Student: The target is the transcription regulator TrmB N-terminal domain-containing protein from Candidatus Pacearchaeota: MIKGYNKYEELAEYLHGFYTLQTLADRLKVSRTKAIYVIHRLRKLGFVKTTYGAGNKRLYNISLRNKQKGISYTEVINNSAPSPGLKLTESTEPYYIHDRKPSNEETLIYAIKQRDVRFIIASLVLFRKINNWSLLYNLAKKENLVCEICVLYEVARKIVRKVKRMPKRFINLAKNNIGNKFIYIINGISSDDFKNVEKKWKVYVPLNYSDLAEYSI

The starting minibinder is: GMTPRQERIAAVLKAAQRQYERNGETGSDEEFDAIFDRLEEYVSPAEFMLVLDLLGERERREAAQ

Computed backbone of the complex, before any changes:
């Protein structure tokens, strides 16, 4: 007797390919509403990756291979970013996480570690999704990025809507990490527009408002 | 036809469908999966599938008119 898990694995193998909602509904001979629920079940098992085609139309890539590959931090960032102009290219040596989705806190740390302007801009959007500030602090402390987090948080508060307030406890702990010398997020790059924030945390901000105007964040 | 409970389930499923399709340009899969995960606390997969079939029959009937 085939269990529910085998049913969806066989379905993913049968479907293998790219679908809009309508083409999936047509292939399965079901309503659009049922197709959405089938996609939900397949995605929960790791068989679906959502991509976007022309005009930002949602496309579902259904494959057994999707579960085998896992998910990269870049994919998590791109799924979270609302702007097509902010889509990041997968690195040549991507870091994949299998059998779980990385947290937004982990993803933020990863983005900052790339030391790349587009990843830093994407990290600003991720502050909107931070829910576990204790986890973020512990990750940042481990990677020696506490002050970088704080300076980028202040930039995000100025430009990204609905960024939640950083808890006072985080701020107080972070102030103990301010050193005697300025540090770079991206080596050699500082800001003309965010000098007050730089001075507060002794961290150079690697972008200006002009870098942000090209994106809908 | 559908019971009052089944009608409420169908209405929620149709609203989720419309929001999912509308937000396909800007929405995230995580938001829509969370909607279904919450509903699955109160509605079994079997009941979902039954309501989806009844809703599909209704829509096919209406389209044929």
């Amino acid at each position: 007797m085939i269990k529910g898990y085998n049913k969806y694995e066989e379905l993913a193998e049968y479907l293998h390919g790219f679908y809009t909602l309508q083409t999936l509904a047509d292939r399965l001979k079901v309503s659009r509403t049922k197709a959405i629920y089938v996609i939900h079940r397949l995605r929960k098992l790791g068989f679906v990756k959502t991509t976007y085609g022309a005009g930002n139309k949602r496309l579902y890539n259904i494959s057994l291979r999707n579960k085998q590959k896992g998910i990269s931090y870049t994919e998590v960032i791109n799924n979270s970013a609302p702007s097509p102009g902010l889509k990041l290219t997968e690195s040549t040596e991507p870091y994949y996480i299998h059998d779980r989705k990385p947290s937004n806190e982990e993803t933020l740390i990863y983005a900052i570690k790339q030391r790349d302007v587009r990843f830093i801009i994407a990290s600003l959007v991720l502050f909107r999704k931070i829910n576990n500030w204790s986890l973020l602090y512990n990750l940042a402390k481990k990677e020696n990025l506490v002050c970088e987090i704080c300076v980028l948080y202040e930039v995000a508060r100025k430009i990204v809507r609905k960024v939640k307030r950083m808890p006072k406890r985080f701020i107080n702990l972070a102030k103990n990490n301010i050193g005697n010398k300025f540090i770079y997020i991206i080596n050699g790059i500082s800001s003309d527009d965010f000098k007050n924030v730089e001075k507060k945390w002794k961290v150079y901000v690697p972008l200006n408002y002009s870098d942000l105007a090209e994106y809908s964040i | 036809g559908m019971t009052p409970r089944q009608e409420r389930i169908a209405a929620v499923l149709k609203a989720a469908q419309r929001q999912y399709e509308r937000n396909g340009e800007t929405g995230s899969d995580e938001e829509f999966d969370a909607i279904f995960d919450r509903l699955e606390e109160y509605v079994s997969p079997a009941e979902f599938m039954l309501v989806l079939d009844l809703l599909g029959e209704r829509e096919r009937r209406e389209a044929a008119q």

Tutor: All the structures and binding effects we discuss are computed, not observed in experiments.

Student: Should I prioritize E40W when choosing which binders to make?

Tutor: No, deprioritize it; predicted binding falls. In the starting design, our reference, Glu40 on helix 2 hydrogen-bonds to target Tyr37 and forms a salt bridge with target Lys44. Tryptophan removes the charge, and this variant cannot be placed reliably on the target.

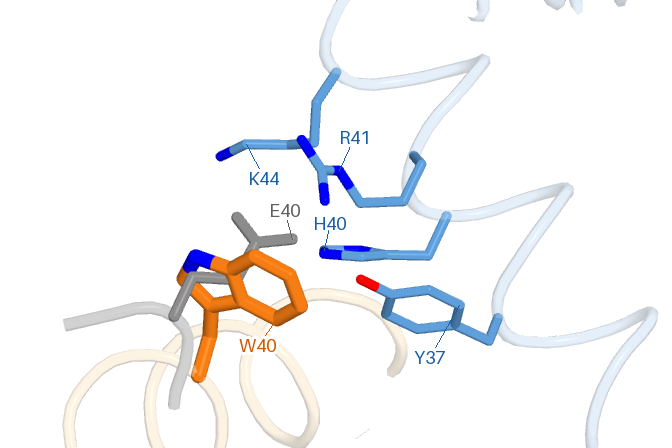
E40W with the old side chain in gray, the new one in orange, and target Tyr37, His40, Arg41 and Lys44 in blue. Throughout, dashed lines are the polar contacts of just the one model drawn; some don't hold up in repeat predictions, and the text doesn't count them.

Student: Is E40I an upgrade?

Tutor: No, a predicted downgrade, again with an uncertain binding position. Neither hydrophobic replacement can pair with target Lys44, which suggests that the glutamate's polar contacts matter. Glu40 stays.

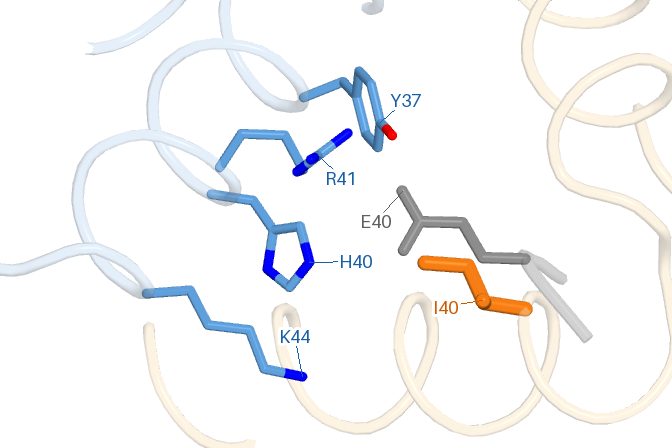
E40I with target Tyr37, His40, Arg41 and Lys44.

Student: Is E30A something I'd regret ordering, binding-wise?

Tutor: Not really; predicted binding is about the same. Helix 2 loses the salt bridge from Glu30 to target Lys101, while binder Pro45 gains contact with target Arg41. That bridge seems dispensable, but the reference stands.

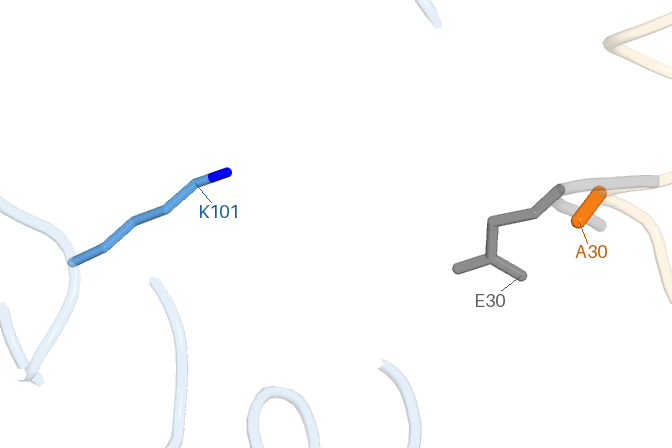
E30A with target Lys101.

Student: Should I expect L13F to boost binding?

Tutor: No, expect little change. Leu13 on helix 1 only grazes target Thr33, whereas phenylalanine rests against Thr33 and Tyr37. Binder Glu40 also gains packing with target Tyr37, but binder Tyr20 and Leu52 lose theirs with target Tyr60 and Thr33, respectively. These may cancel out, and Leu13 stays.

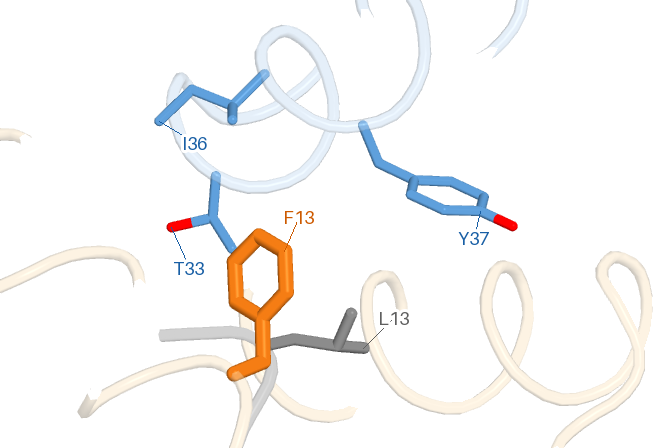
L13F with target Thr33, Ile36 and Tyr37.

Student: Does L55S strengthen how the binder holds onto the target?

Tutor: No, modelled binding stays roughly where it was. Neither residue at this helix 3 position consistently reaches the target. Binder Gln17 and Tyr20 lose packing with target Ile36 and Tyr60, apparently at little cost. The change is not kept.

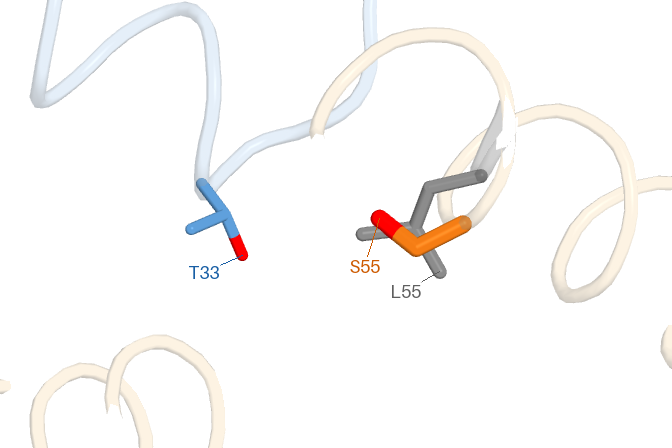
L55S with target Thr33.

Student: Should I prioritize D37R?

Tutor: There's no particular reason to; predicted binding is similar. Asp37 on helix 2 pairs with target Lys44, while arginine finds no lasting partner. Binder Glu40 also loses its hydrogen bond to target Tyr37, and binder Tyr20 its packing with target Tyr60. The contacts don't explain why this is tolerated. Asp37 stays.

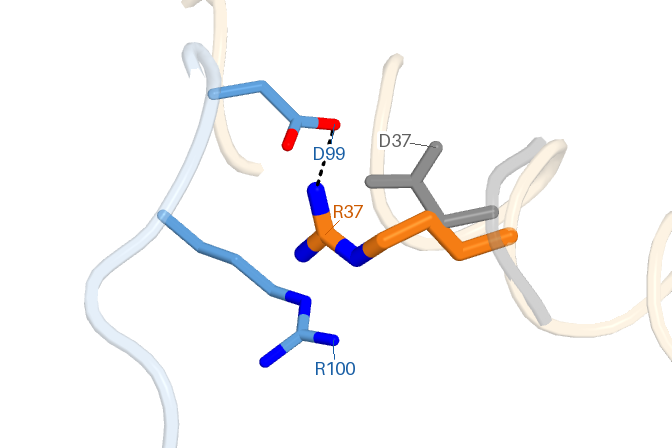
D37R with target Asp99 and Arg100, the old binder overlaid on the new pose.

Student: Is F36T an upgrade?

Tutor: No, more of a sidegrade in the predictions. Phe36 on helix 2 lies against target Ile36, Tyr37 and His40, and the smaller threonine loses Ile36. Binder Phe32 now meets target His40, and binder Tyr20 gains a backbone hydrogen bond with target Arg58, which may compensate. The reference is unchanged.

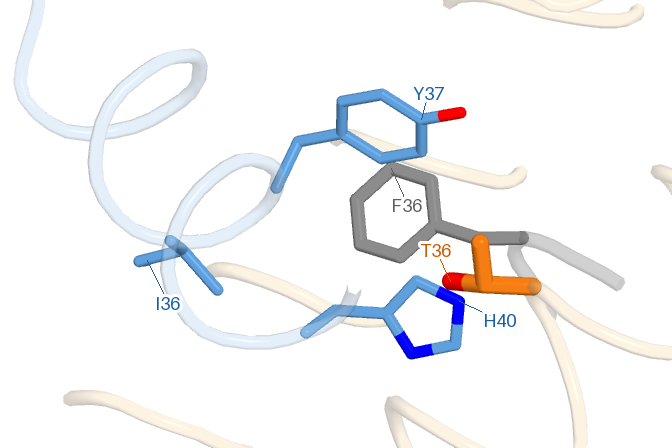
F36T with target Ile36, Tyr37 and His40.

Student: Would I regret ordering F32V?

Tutor: No, it improves predicted binding and becomes the reference. Phe32 on helix 2 only brushes target Arg58, and valine only brushes target Ile36, so direct contacts don't explain the gain. Perhaps a smaller side chain lets its neighbors settle better.

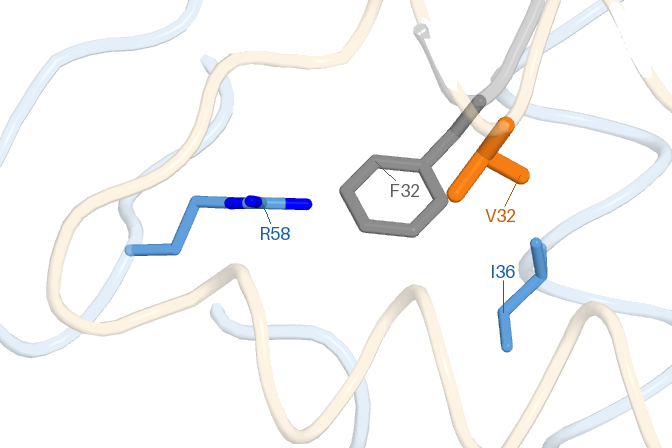
F32V with target Ile36 and Arg58.

Student: Should I expect a boost from adding G27Y?

Tutor: No, expect a decline. This loop position trades a backbone hydrogen bond with target Tyr52 for one with Arg58, and binder Glu40 loses a hydrogen bond to target His40. Glycine may allow a loop shape that tyrosine disfavors, and it stays.

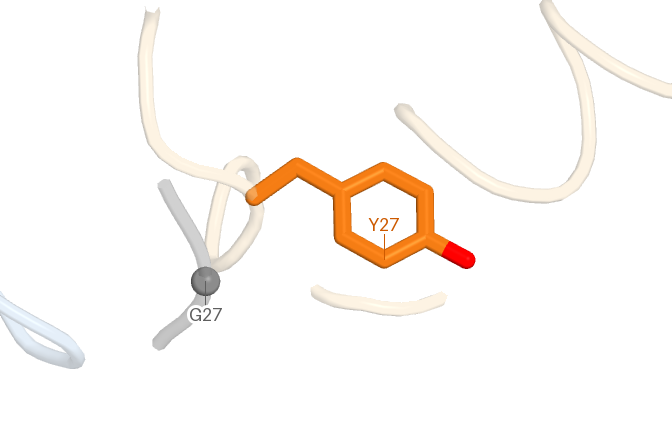
G27Y, the old binder overlaid on the new pose, with no target residue near enough to draw.

Student: Does E25T strengthen the binder's hold?

Tutor: No, computed binding gets weaker. Glu25, in the same loop, just skims target Asn56, and threonine has no consistent contact. So faint a contact hardly explains the drop, though losing a negative charge near a basic surface may matter. Glu25 stays.

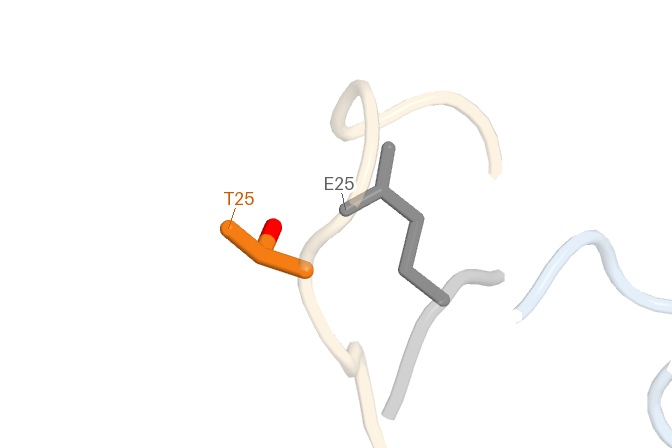
E25T, the old binder overlaid on the new pose, with no target residue near enough to draw.

Student: With Val32 in the binder, should I prioritize F36T?

Tutor: No, set it aside; predicted binding falls. Threonine again keeps target Tyr37 and His40 but loses Ile36, while binder Asp37 gains a hydrogen bond to His40. The same change is neutral alongside binder Phe32, so that ring may have been covering for the missing bulk.

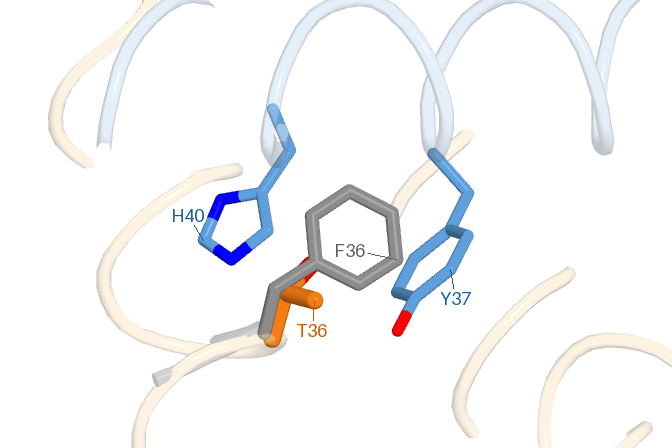
F36T with target Tyr37 and His40, the old binder overlaid on the new pose.

Student: Is F36H an upgrade?

Tutor: Yes, a predicted upgrade, making F32V+F36H the reference. Like phenylalanine, histidine spans target Ile36, Tyr37 and His40. In the binder's loop, Gly24 gains a backbone hydrogen bond with target Arg58, and Glu25 gains packing and a salt bridge with target Lys57. Binder Tyr20 and Asp33 lose packing with target Tyr60 and His40. A polar ring may suit this partly polar patch while preserving the reach that threonine lacks.

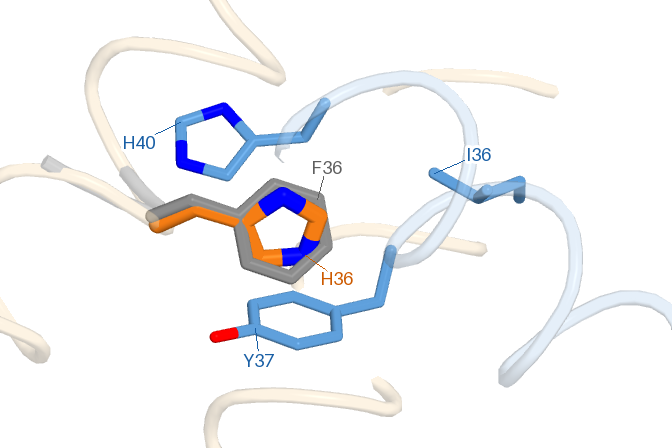
F36H with target Ile36, Tyr37 and His40, the old binder overlaid on the new pose.

Student: Is E25L something I'd regret ordering?

Tutor: Probably; predicted binding gets worse. Leucine preserves the packing against target Lys57 and backbone hydrogen bonding with Arg58, and binder Asp33 regains packing with target His40. However, the salt bridge to Lys57 is gone. Together with E25T, this suggests that the charge matters, and Glu25 stays.

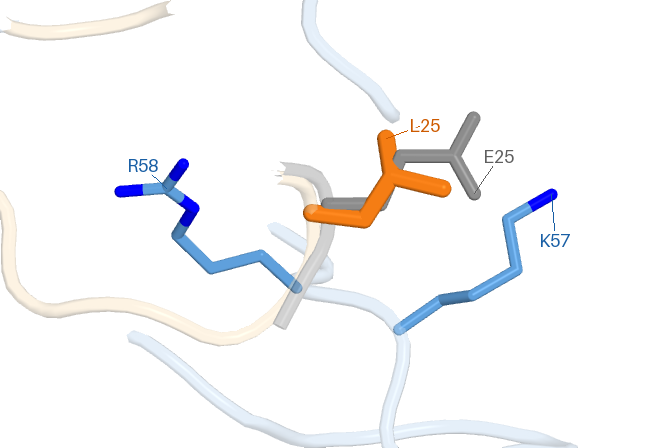
E25L with target Lys57 and Arg58.

Student: Should I expect F48I to boost binding?

Tutor: Yes, a boost is predicted, and the change joins the reference. Either residue at this helix 3 position sits against target Tyr37. With isoleucine, binder Glu40 also gains packing there, and binder Pro45 meets target Arg41. The smaller side chain may let the surfaces fit more closely.

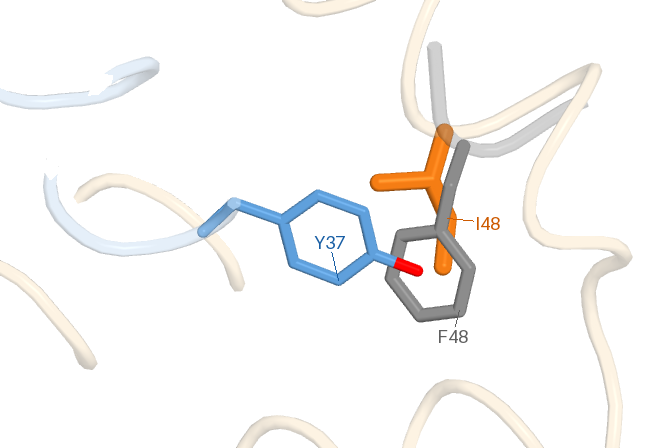
F48I with target Tyr37.

Student: Does L13F strengthen this reference's hold?

Tutor: No, modelled binding gets weaker, so Leu13 stays. Phenylalanine swaps leucine's light touch on target Thr33 for contact with Tyr37, and binder Gln17 loses its packing against Thr33. A ring tolerated in the starting design may fit poorly once the surroundings of Tyr37 have changed.

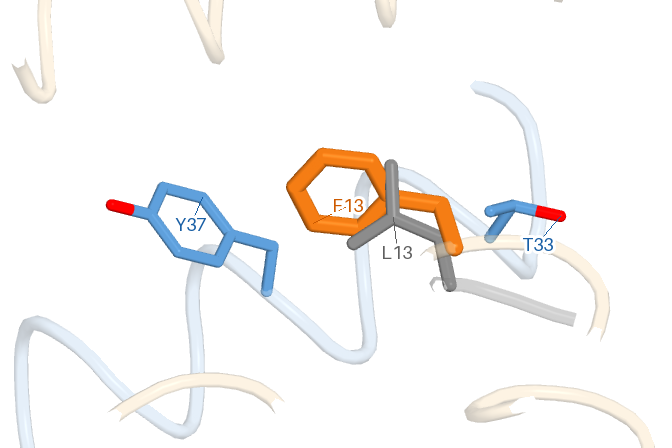
L13F with target Thr33 and Tyr37.

Student: Which variant is best overall?

Tutor: F32V+F36H+F48I, which ranks far above the start and has a confidently predicted interface: GMTPRQERIAAVLKAAQRQYERNGETGSDEEVDAIHDRLEEYVSPAEIMLVLDLLGERERREAAQ

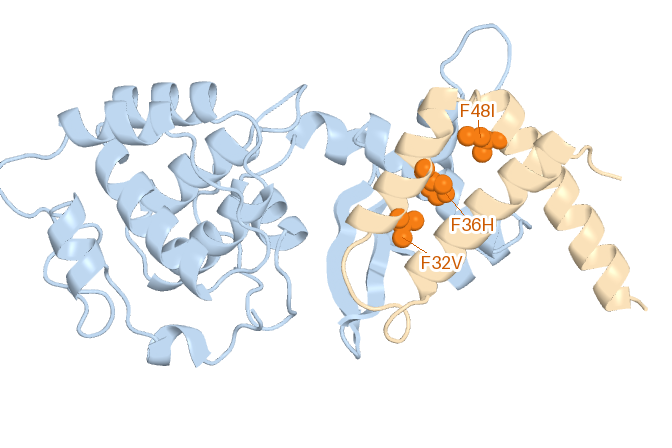
The final complex, with the target in pale blue, the binder in pale orange and side chains that differ from the start as orange spheres.

Student: What does this target want from a binder?

Tutor: The predictions favor snug packing along the target helix bearing Thr33, Lys34, Ile36, Tyr37 and His40. The binder supplies it through Gln17 and Tyr20, a histidine ring at 36, and hydrophobic Ile48, Met49 and Leu52. Bigger need not be better: valine at 32 and isoleucine at 48 both outrank phenylalanine.

They also favor acidic side chains facing the target's many basic ones. In the final model, binder Glu40 pairs with target Arg41 and Lys44, and binder Glu25 with target Arg32. Binder Asp29, Asp33 and Asp53 add salt bridges that no variant probes, while Glu30 and Asp37 each tolerate the replacement tried. The binder's loop holds target Arg58 through backbone hydrogen bonds and does better with glycine than tyrosine at 27.

For predicted binding, avoid removing the binder's charge at 25 or 40 and, in the improved design, putting threonine at 36 or phenylalanine at 13.